Engineer: This site on the acyl-ACP thioesterase from Phaeodactylibacter mixes hydrophobic side chains with charged ones, many of them arginines. How does a minibinder meet a surface that is both greasy and charged?

The target sequence is: MVDTDLLYTQDYRVRAYEIDAQQRMTVPALSRLMQEAALQNVIQIGMSYWDLEPHHISWVLTRQQIEVKRLPDLNEPIRIHTYPAGFLRAFALRDFWVETQEGEPIAQSASTWLLMDTRTRRMANPPDFVLAFNERMPPREQCLPRISGQLEKLKATDYQEDYTVHWHDLDFNQHLNNTLYIQWMLDPVPAAVLAERQLAFLDIEYRAEGQLADALQSEVQEIEPGAYCHRIFRPADGKVLANAYTRWQY

The starting binder is: MLTFDEYLQAFAQRGSVEDNFLIQIIVEFYDRNPDASSENIERIFSMAFRILDGKADIDDLYDLLKELQ

This is the structural model for those sequences.
């Protein structure tokens, strides 16, 4: 495990509402566990929404990769770790590790965040009190590799689902919950694939925020057997909200 | 001639949070190519500003970065 006093660790059991029809934790549910762990970590260390709001800044997730060795089963005891993993210029990095209570790997995730000026909606430079945490973060070599590389552009639509953003889809920033982007991206994947394969890798890039009443399309293209590119698209203004890549295994 | 950080600041002052993917791509390139010339840095940010103006798209940026690798 990484060498830092900023590490958050929580024991957890997979809940009945976090599983699919085969009693395995879903990837959207896994992403929700990660989101909650990150929230608890920033509350603990003093970089939460409530610590940043007086400075008119807020965290925005921009990119996340999730690598899954296996999805845990209903009621399986698991352990999640998360920590701030450094900065790359204005971008803040955060890693996640999920394991059994015995330390066997389940999943890992690298993520990239930025600060937004809440009054102008422009990117904000991290203030000094945020940057000061960098010296307490783990050494780079102990962290997950930084996310890099271009997501493949969706060129055709093999599968599609339509969505409307409703009240209960919003997070506390009043925008579409990032984990619902993942759920909606996976829904159009054929049921046979969802039932017979396990998602092994997800790479998602968040470009724009969904708002209440938005009509959105989730589009999926199979680019080779077991690999897909995904797009969440808003037809009304032609805006891409998010892109993703998924790789699936048996 | 502006430095990488001066260009980045200028771009961040004009772009919105929804243009974060452009900054992330550019920062990743510079992290892997810290010896990039001032001329190449200028070309990269010129492309990024053209994308903000609707005169280019993200594929144009990726094509430029492949050329400069």
């Amino acid at each position: 495990m990484v060498d830092t006093d900023l590490l958050y660790t929580q024991d957890y059991r997979v809940r009945a509402y976090e599983i699919d029809a085969q009693q395995r934790m879903t990837v959207p549910a896994l992403s929700r566990l990660m989101q909650e762990a990150a929230l608890q970590n920033v509350i603990q260390i003093g970089m939460s929404y409530w610590d940043l709001e007086p400075h008119h800044i807020s965290w925005v997730l921009t990119r996340q990769q999730i690598e899954v060795k296996r999805l845990p089963d209903l009621n399986e005891p698991i352990r999640i770790h998360t920590y701030p993993a450094g900065f790359l210029r204005a971008f803040a990095l955060r890693d996640f590790w999920v394991e059994t209570q015995e330390g066997e790997p389940i999943a890992q995730s690298a993520s990239t965040w930025l600060l937004m000026d809440t009054r102008t909606r422009r990117m904000a430079n991290p203030p000094d009190f945020v940057l000061a945490f960098n010296e307490r973060m783990p050494p780079r070599e102990q962290c997950l590799p930084r996310i890099s590389g271009q997501l493949e552009k969706l060129k055709a639509t093999d599968y599609q689902e339509d969505y409307t953003v409703h009240w209960h889809d919003l997070d506390f920033n009043q925008h579409l919950n990032n984990t619902l982007y993942i759920q909606w991206m996976l829904d159009p994947v054929p049921a046979a694939v969802l039932a017979e394969r396990q998602l092994a890798f997800l790479d998602i890039e968040y470009r724009a925020e969904g708002q209440l009443a938005d009509a959105l399309q989730s589009e999926v293209q199979e680019i080779e057997p077991g690999a897909y590119c995904h797009r969440i698209f808003r037809p009304a203004d032609g805006k891409v909200l998010a892109n993703a890549y998924t790789r699936w295994q048996y | 001639m502006l430095t990488f950080d001066e260009y980045l600041q200028a771009f961040a002052q004009r772009g919105s949070v929804e243009d974060n993917f452009l900054i992330q791509i550019i920062v990743e390139f510079y992290d892997r190519n810290p010896d990039a010339s001032s001329e190449n840095i200028e070309r990269i940010f010129s492309m990024a500003f053209r994308i903000l103006d609707g005169k280019a798209d993200i594929d144009d940026l990726y094509d430029l970065l492949k050329e400069l690798q």

Analyst: We can compare each mutant with the reference, meaning the best design so far. All structures and binding effects here are model predictions, so experiments might show something different.

Engineer: What does Glu18→Val do in the binder's loop after helix 1?

Analyst: Its predicted effect is negative. Glu18 lies against target Ala208 and forms a salt bridge with target Lys239, despite the like charge of nearby Glu209. With valine, the binder has no reliable placement. The salt bridge may be worth more than the repulsion costs, and Glu18 stays.

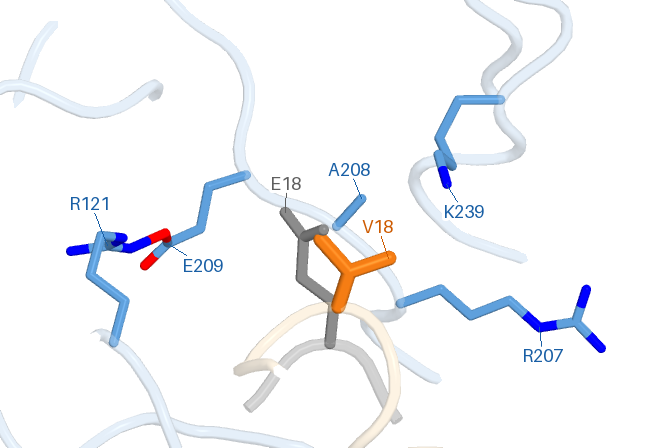
Glu18→Val, with the old side chain in gray, the new one in orange, and target residues including Ala208, Glu209 and Lys239 in blue. Dashes in these pictures mark polar contacts in a single prediction; only those that persist from model to model count as bonds in the text.

Engineer: And Ile58→Val, in helix 4?

Analyst: The predicted effect is positive, and this mutant becomes the reference. Either side chain only grazes target Arg207, so local contacts don't explain the gain. Elsewhere, binder Leu8 and Ala12 come to rest on target Met123, perhaps through a small shift in seating.

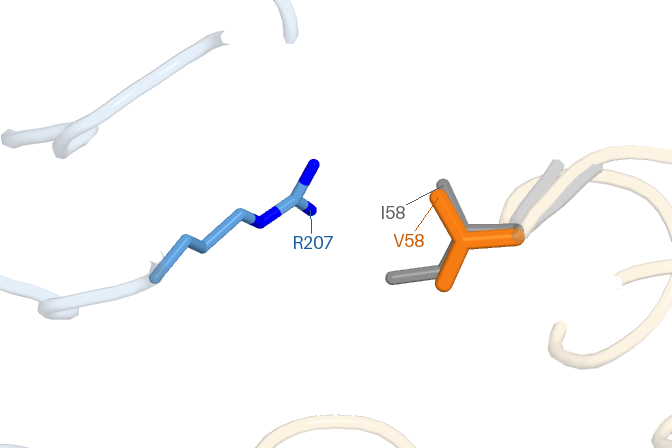
Ile58→Val beside target Arg207.

Engineer: How does Phe21→Tyr fare in helix 2?

Analyst: It comes out about neutral, so the reference keeps phenylalanine. Both rings lie against target Arg207, and the hydroxyl shows no new bond. Binder Val17 gains contact with target Val60, while binder Leu8 and Glu18 lose their packing against target Met123 and Lys239, respectively.

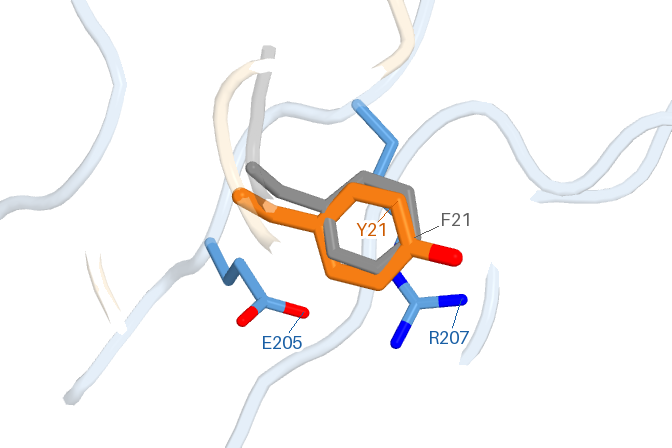
Phe21→Tyr with target Glu205 and Arg207.

Engineer: What about Gln24→Asn, on the same helix?

Analyst: The predicted effect is negative. Glutamine hydrogen-bonds to target Thr62 and touches target Phe91 and Thr112. Asparagine, one carbon shorter, keeps only Phe91, which suggests insufficient reach. A new hydrogen bond from binder Glu28 to the backbone of target Gly149 does not compensate.

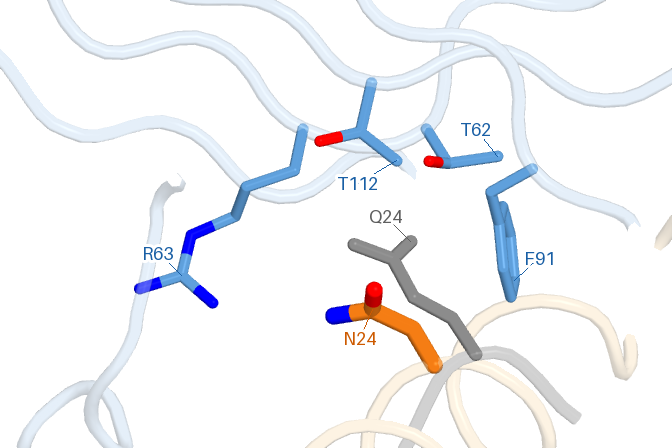
Gln24→Asn among target Thr62, Phe91 and Thr112.

Engineer: Further along helix 2, what comes of Asp31→Met?

Analyst: A negative predicted effect. Methionine preserves the contact with target Leu88 but cannot replace aspartate's salt bridge to target Arg146. That points to the charge as the useful feature of Asp31.

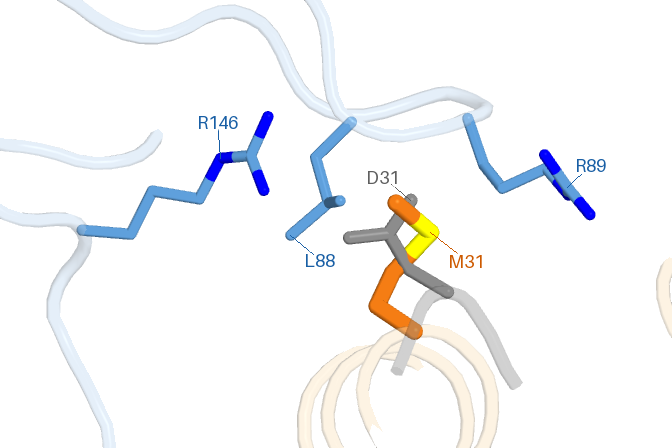
Asp31→Met near target Leu88, Arg89 and Arg146.

Engineer: What happens with Asp5→Trp in helix 1?

Analyst: The predicted effect is strongly negative. Asp5 pairs with target Arg89, whereas the mutant has no dependable bound arrangement. Losing the charge, adding a bulky ring, or both could be responsible.

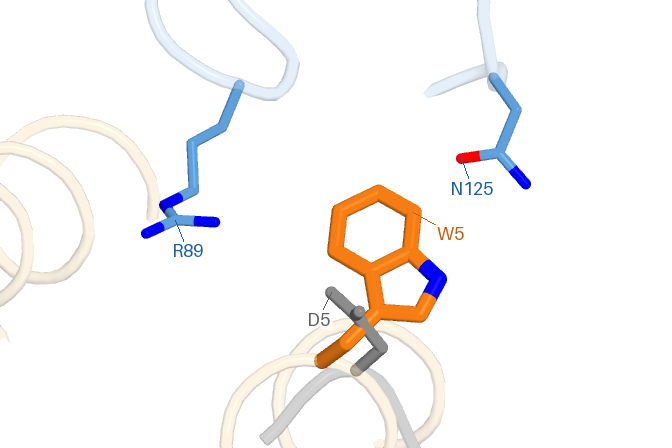
Asp5→Trp with target Arg89 and Asn125.

Engineer: And the pair Gly15→Tyr/Asp31→Lys?

Analyst: Together they have a strongly negative predicted effect. In the reference, the binder's loop residue Gly15 makes a backbone hydrogen bond to target Arg122, and Asp31 pairs with target Arg146. The mutant cannot be placed with confidence. Tyrosine might strain the loop and lysine might repel the arginine, but neither edit can be blamed alone.

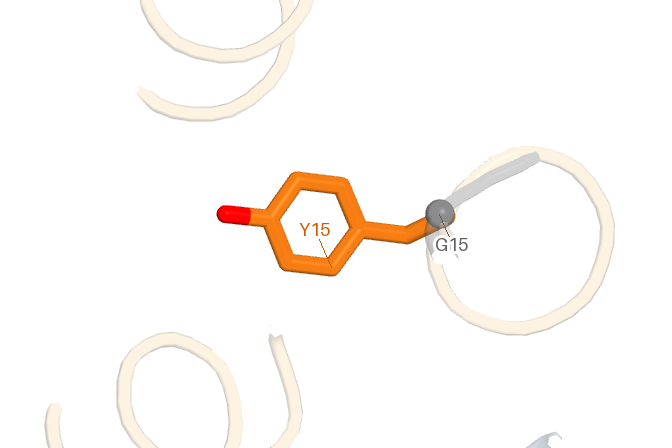
Gly15→Tyr, with the mutant laid onto the earlier design's pose and no target residue close enough to draw.

Engineer: Back at binder position 24, what does Gln24→Leu give?

Analyst: A positive predicted effect, and leucine is carried forward. It gives up the hydrogen bond to target Thr62 but holds both Phe91 and Thr112. Asparagine loses that bond too, so the difference plausibly lies in nonpolar packing across these two target strand residues. Binder Glu28 also gains contact with target Leu88 and a salt bridge to Arg146.

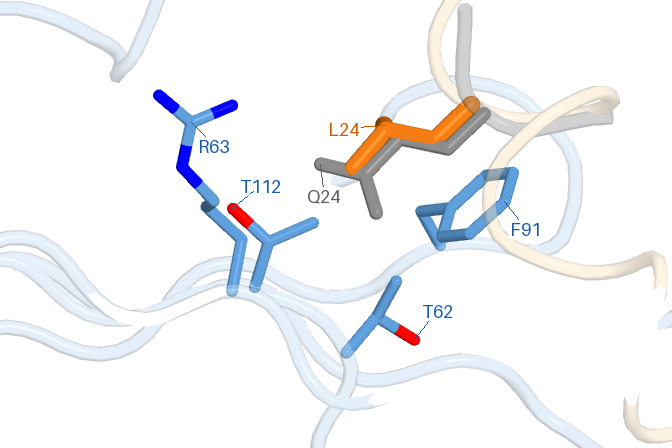
Gln24→Leu among target Thr62, Phe91 and Thr112.

Engineer: How about Val27→Ala, one helical turn along?

Analyst: Here the predicted effect is strongly negative. Valine spans target Leu88 and Arg89, while alanine reaches only Leu88. Binder Leu8, Phe21 and Glu28 lose contacts as well, so the branched side chain may help seat the wider interface.

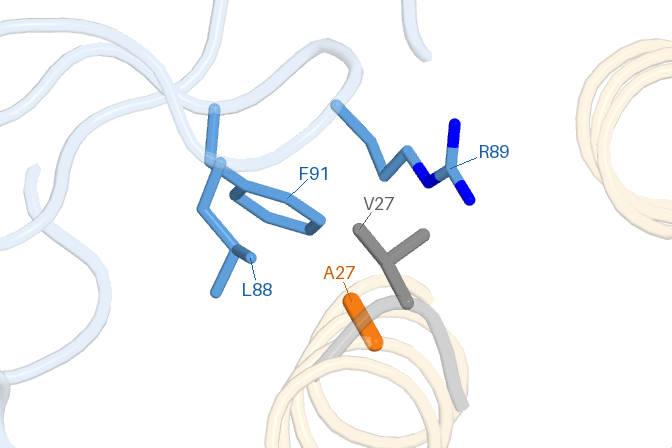
Val27→Ala with target Leu88, Arg89 and Phe91.

Engineer: What does Tyr62→Leu do in helix 4?

Analyst: Its predicted effect is negative. Both residues touch target Gln150, but binder Asp59 loses its hydrogen bond to that glutamine, and binder Glu28 loses its contacts with target Leu88 and Arg146. The aromatic ring may support a geometry that leucine does not.

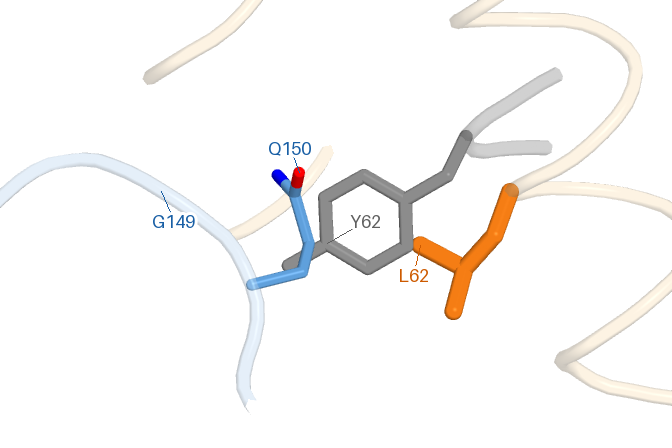
Tyr62→Leu beside target Gly149 and Gln150.

Engineer: And Ala12→Met/Phe21→Tyr?

Analyst: The predicted effect is positive, and both edits enter the reference. On helix 1, Ala12 touches only target Met123, whereas the longer, flexible methionine also reaches Ala90 and Ala124. Binder Phe11 gains contact with Met123, and binder Leu8 trades it for target Arg89. Tyr21 meets target Glu205 and Arg207 just as phenylalanine does. Since tyrosine alone is neutral in an earlier reference, methionine is the likelier contributor.

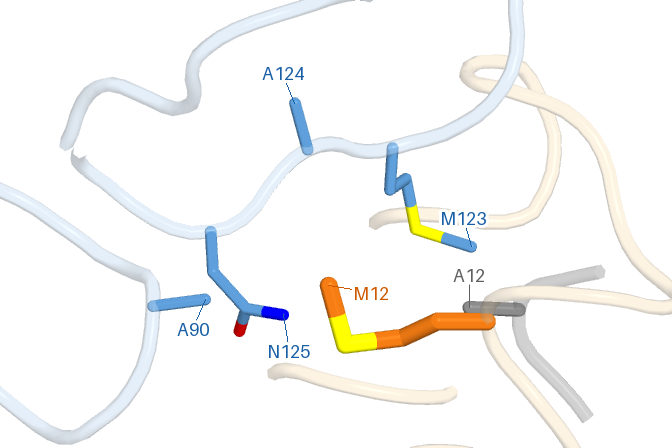
Ala12→Met with target Ala90, Met123 and Ala124.

Engineer: What follows from Val58→Glu in helix 4?

Analyst: The predicted effect is roughly neutral, so valine stays. Where valine merely brushes target Arg207, glutamate forms salt bridges with both Arg207 and Lys153. Binder Tyr21, meanwhile, loses contact with target Glu205. The new charge pairs may only repay the cost of shedding water.

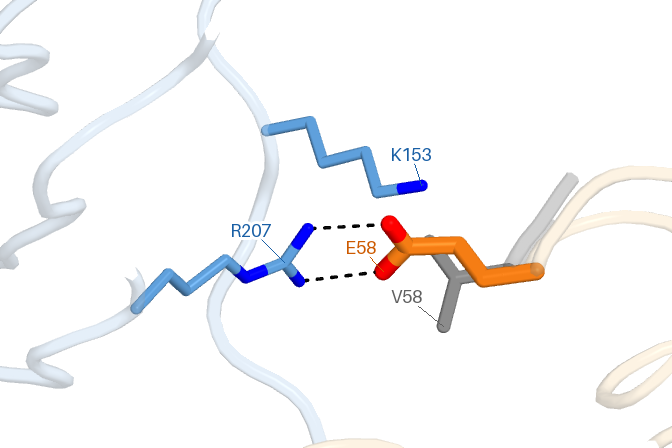
Val58→Glu with target Lys153 and Arg207.

Engineer: How does Phe4→Asn fare, near the start of helix 1?

Analyst: It has a negative predicted effect. The phenylalanine ring rests against target Arg89, which asparagine hardly reaches. Binder Leu8 also loses that arginine, and binder Met12 loses target Ala90. A broad nonpolar face seems to suit this target loop better than a small amide.

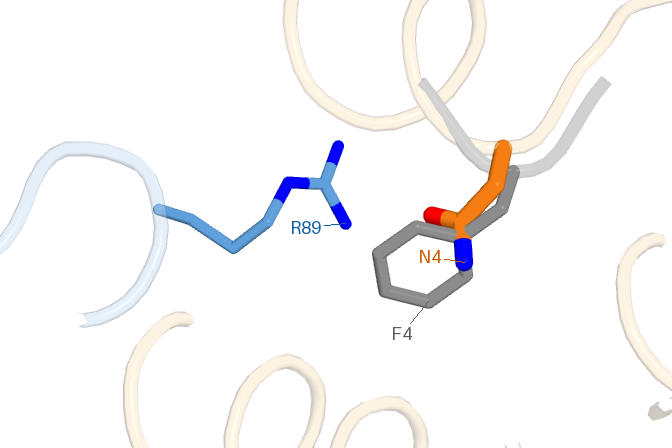
Phe4→Asn beside target Arg89.

Engineer: And Arg14→Lys, at the other end of that helix?

Analyst: Essentially neutral in the prediction, and arginine is retained. The charge is unchanged, and neither side chain keeps a lasting contact with the target.

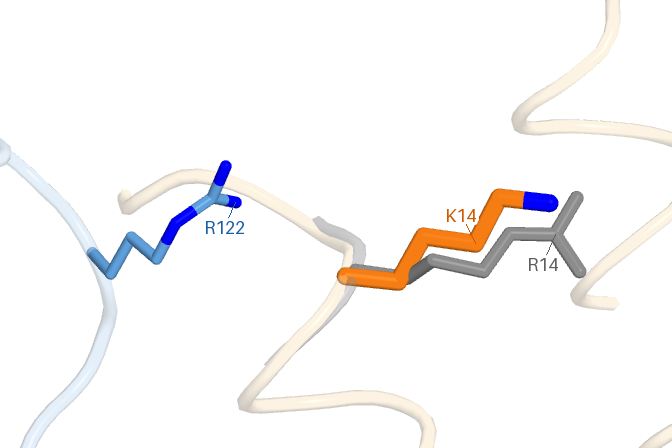
Arg14→Lys near target Arg122.

Engineer: What about Ile23→Ala in helix 2?

Analyst: The predicted effect is positive, making this the reference. Isoleucine touches target Phe91 and Met123, and alanine keeps only Phe91. Binder Asp5 gains packing against target Arg89, while binder Glu28 loses target Ser148. The contacts don't clearly explain the gain, though a smaller residue might ease crowding around Met123.

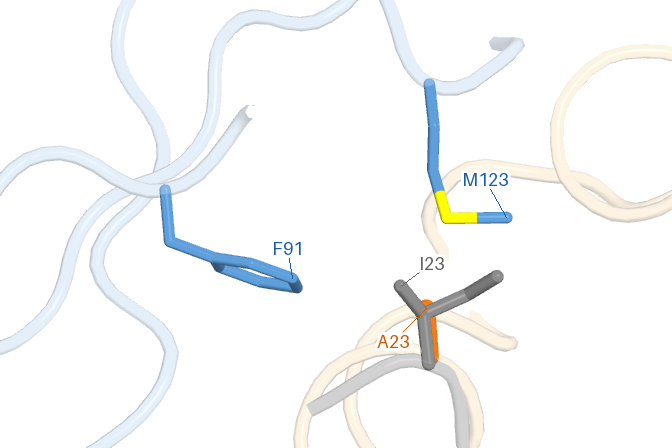
Ile23→Ala with target Phe91 and Met123.

Engineer: What does Ala36→Ile do in the loop after helix 2?

Analyst: Its predicted effect is about neutral, so alanine remains. Neither residue engages the target consistently, which probably leaves the added bulk nothing to bind.

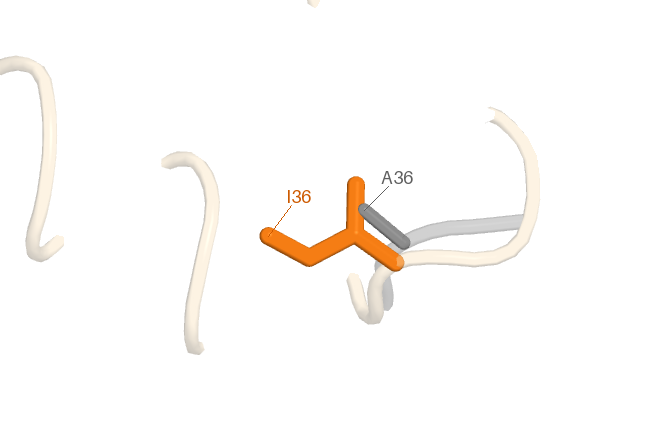
Ala36→Ile, with no target residue close enough to draw.

Engineer: And Met12→Val in helix 1?

Analyst: The predicted effect is strongly negative. Valine keeps target Met123 but loses Ala90 and Ala124. Binder Phe11 parts from Met123, and binder Asn20 exchanges target Thr62 and a hydrogen bond to the Tyr206 backbone for contacts with Leu114 and Met123. Like alanine, valine appears too short to span this patch.

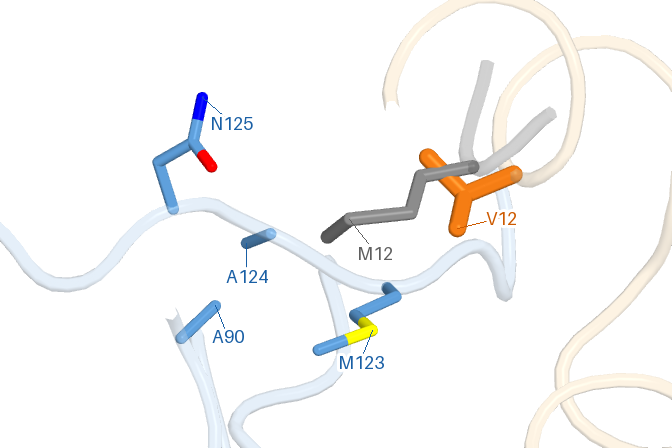
Met12→Val with target Ala90, Met123 and Ala124.

Engineer: Which design comes out best overall?

Analyst: The one carrying Ala12→Met/Phe21→Tyr/Ile23→Ala/Gln24→Leu/Ile58→Val. Their combined predicted effect is strongly positive relative to the start, and the interface is modelled with confidence.

Its sequence is: MLTFDEYLQAFMQRGSVEDNYLALIIVEFYDRNPDASSENIERIFSMAFRILDGKADVDDLYDLLKELQ

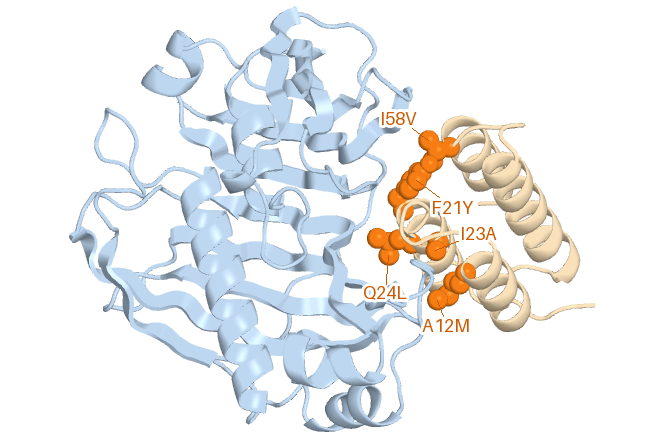
The whole final complex, with the target in pale blue, the binder in pale orange and the side chains that differ from the start as orange spheres.

Engineer: So what does this target want from a binder?

Analyst: The predictions favor nonpolar side chains sized to each spot. That means a long methionine at binder position 12 across target Ala90, Met123 and Ala124, leucine at 24 against target Phe91 and Thr112, and a small alanine at 23. They also favor valine at 27 over target Leu88 and Arg89, and aromatic rings at 4 and 62 against target Arg89 and Gln150. Either phenylalanine or tyrosine serves at 21, and valine or glutamate at 58.

Around that packing, they favor acidic residues at binder positions 5, 18 and 31, paired with target Arg89, Lys239 and Arg146, respectively. They disfavor replacing those acids with nonpolar residues or shortening the side chains at 4, 12, 24, 27 and 62. Extra salt bridges from position 58, and edits at the noncontacting positions 14 and 36, bring no clear predicted benefit.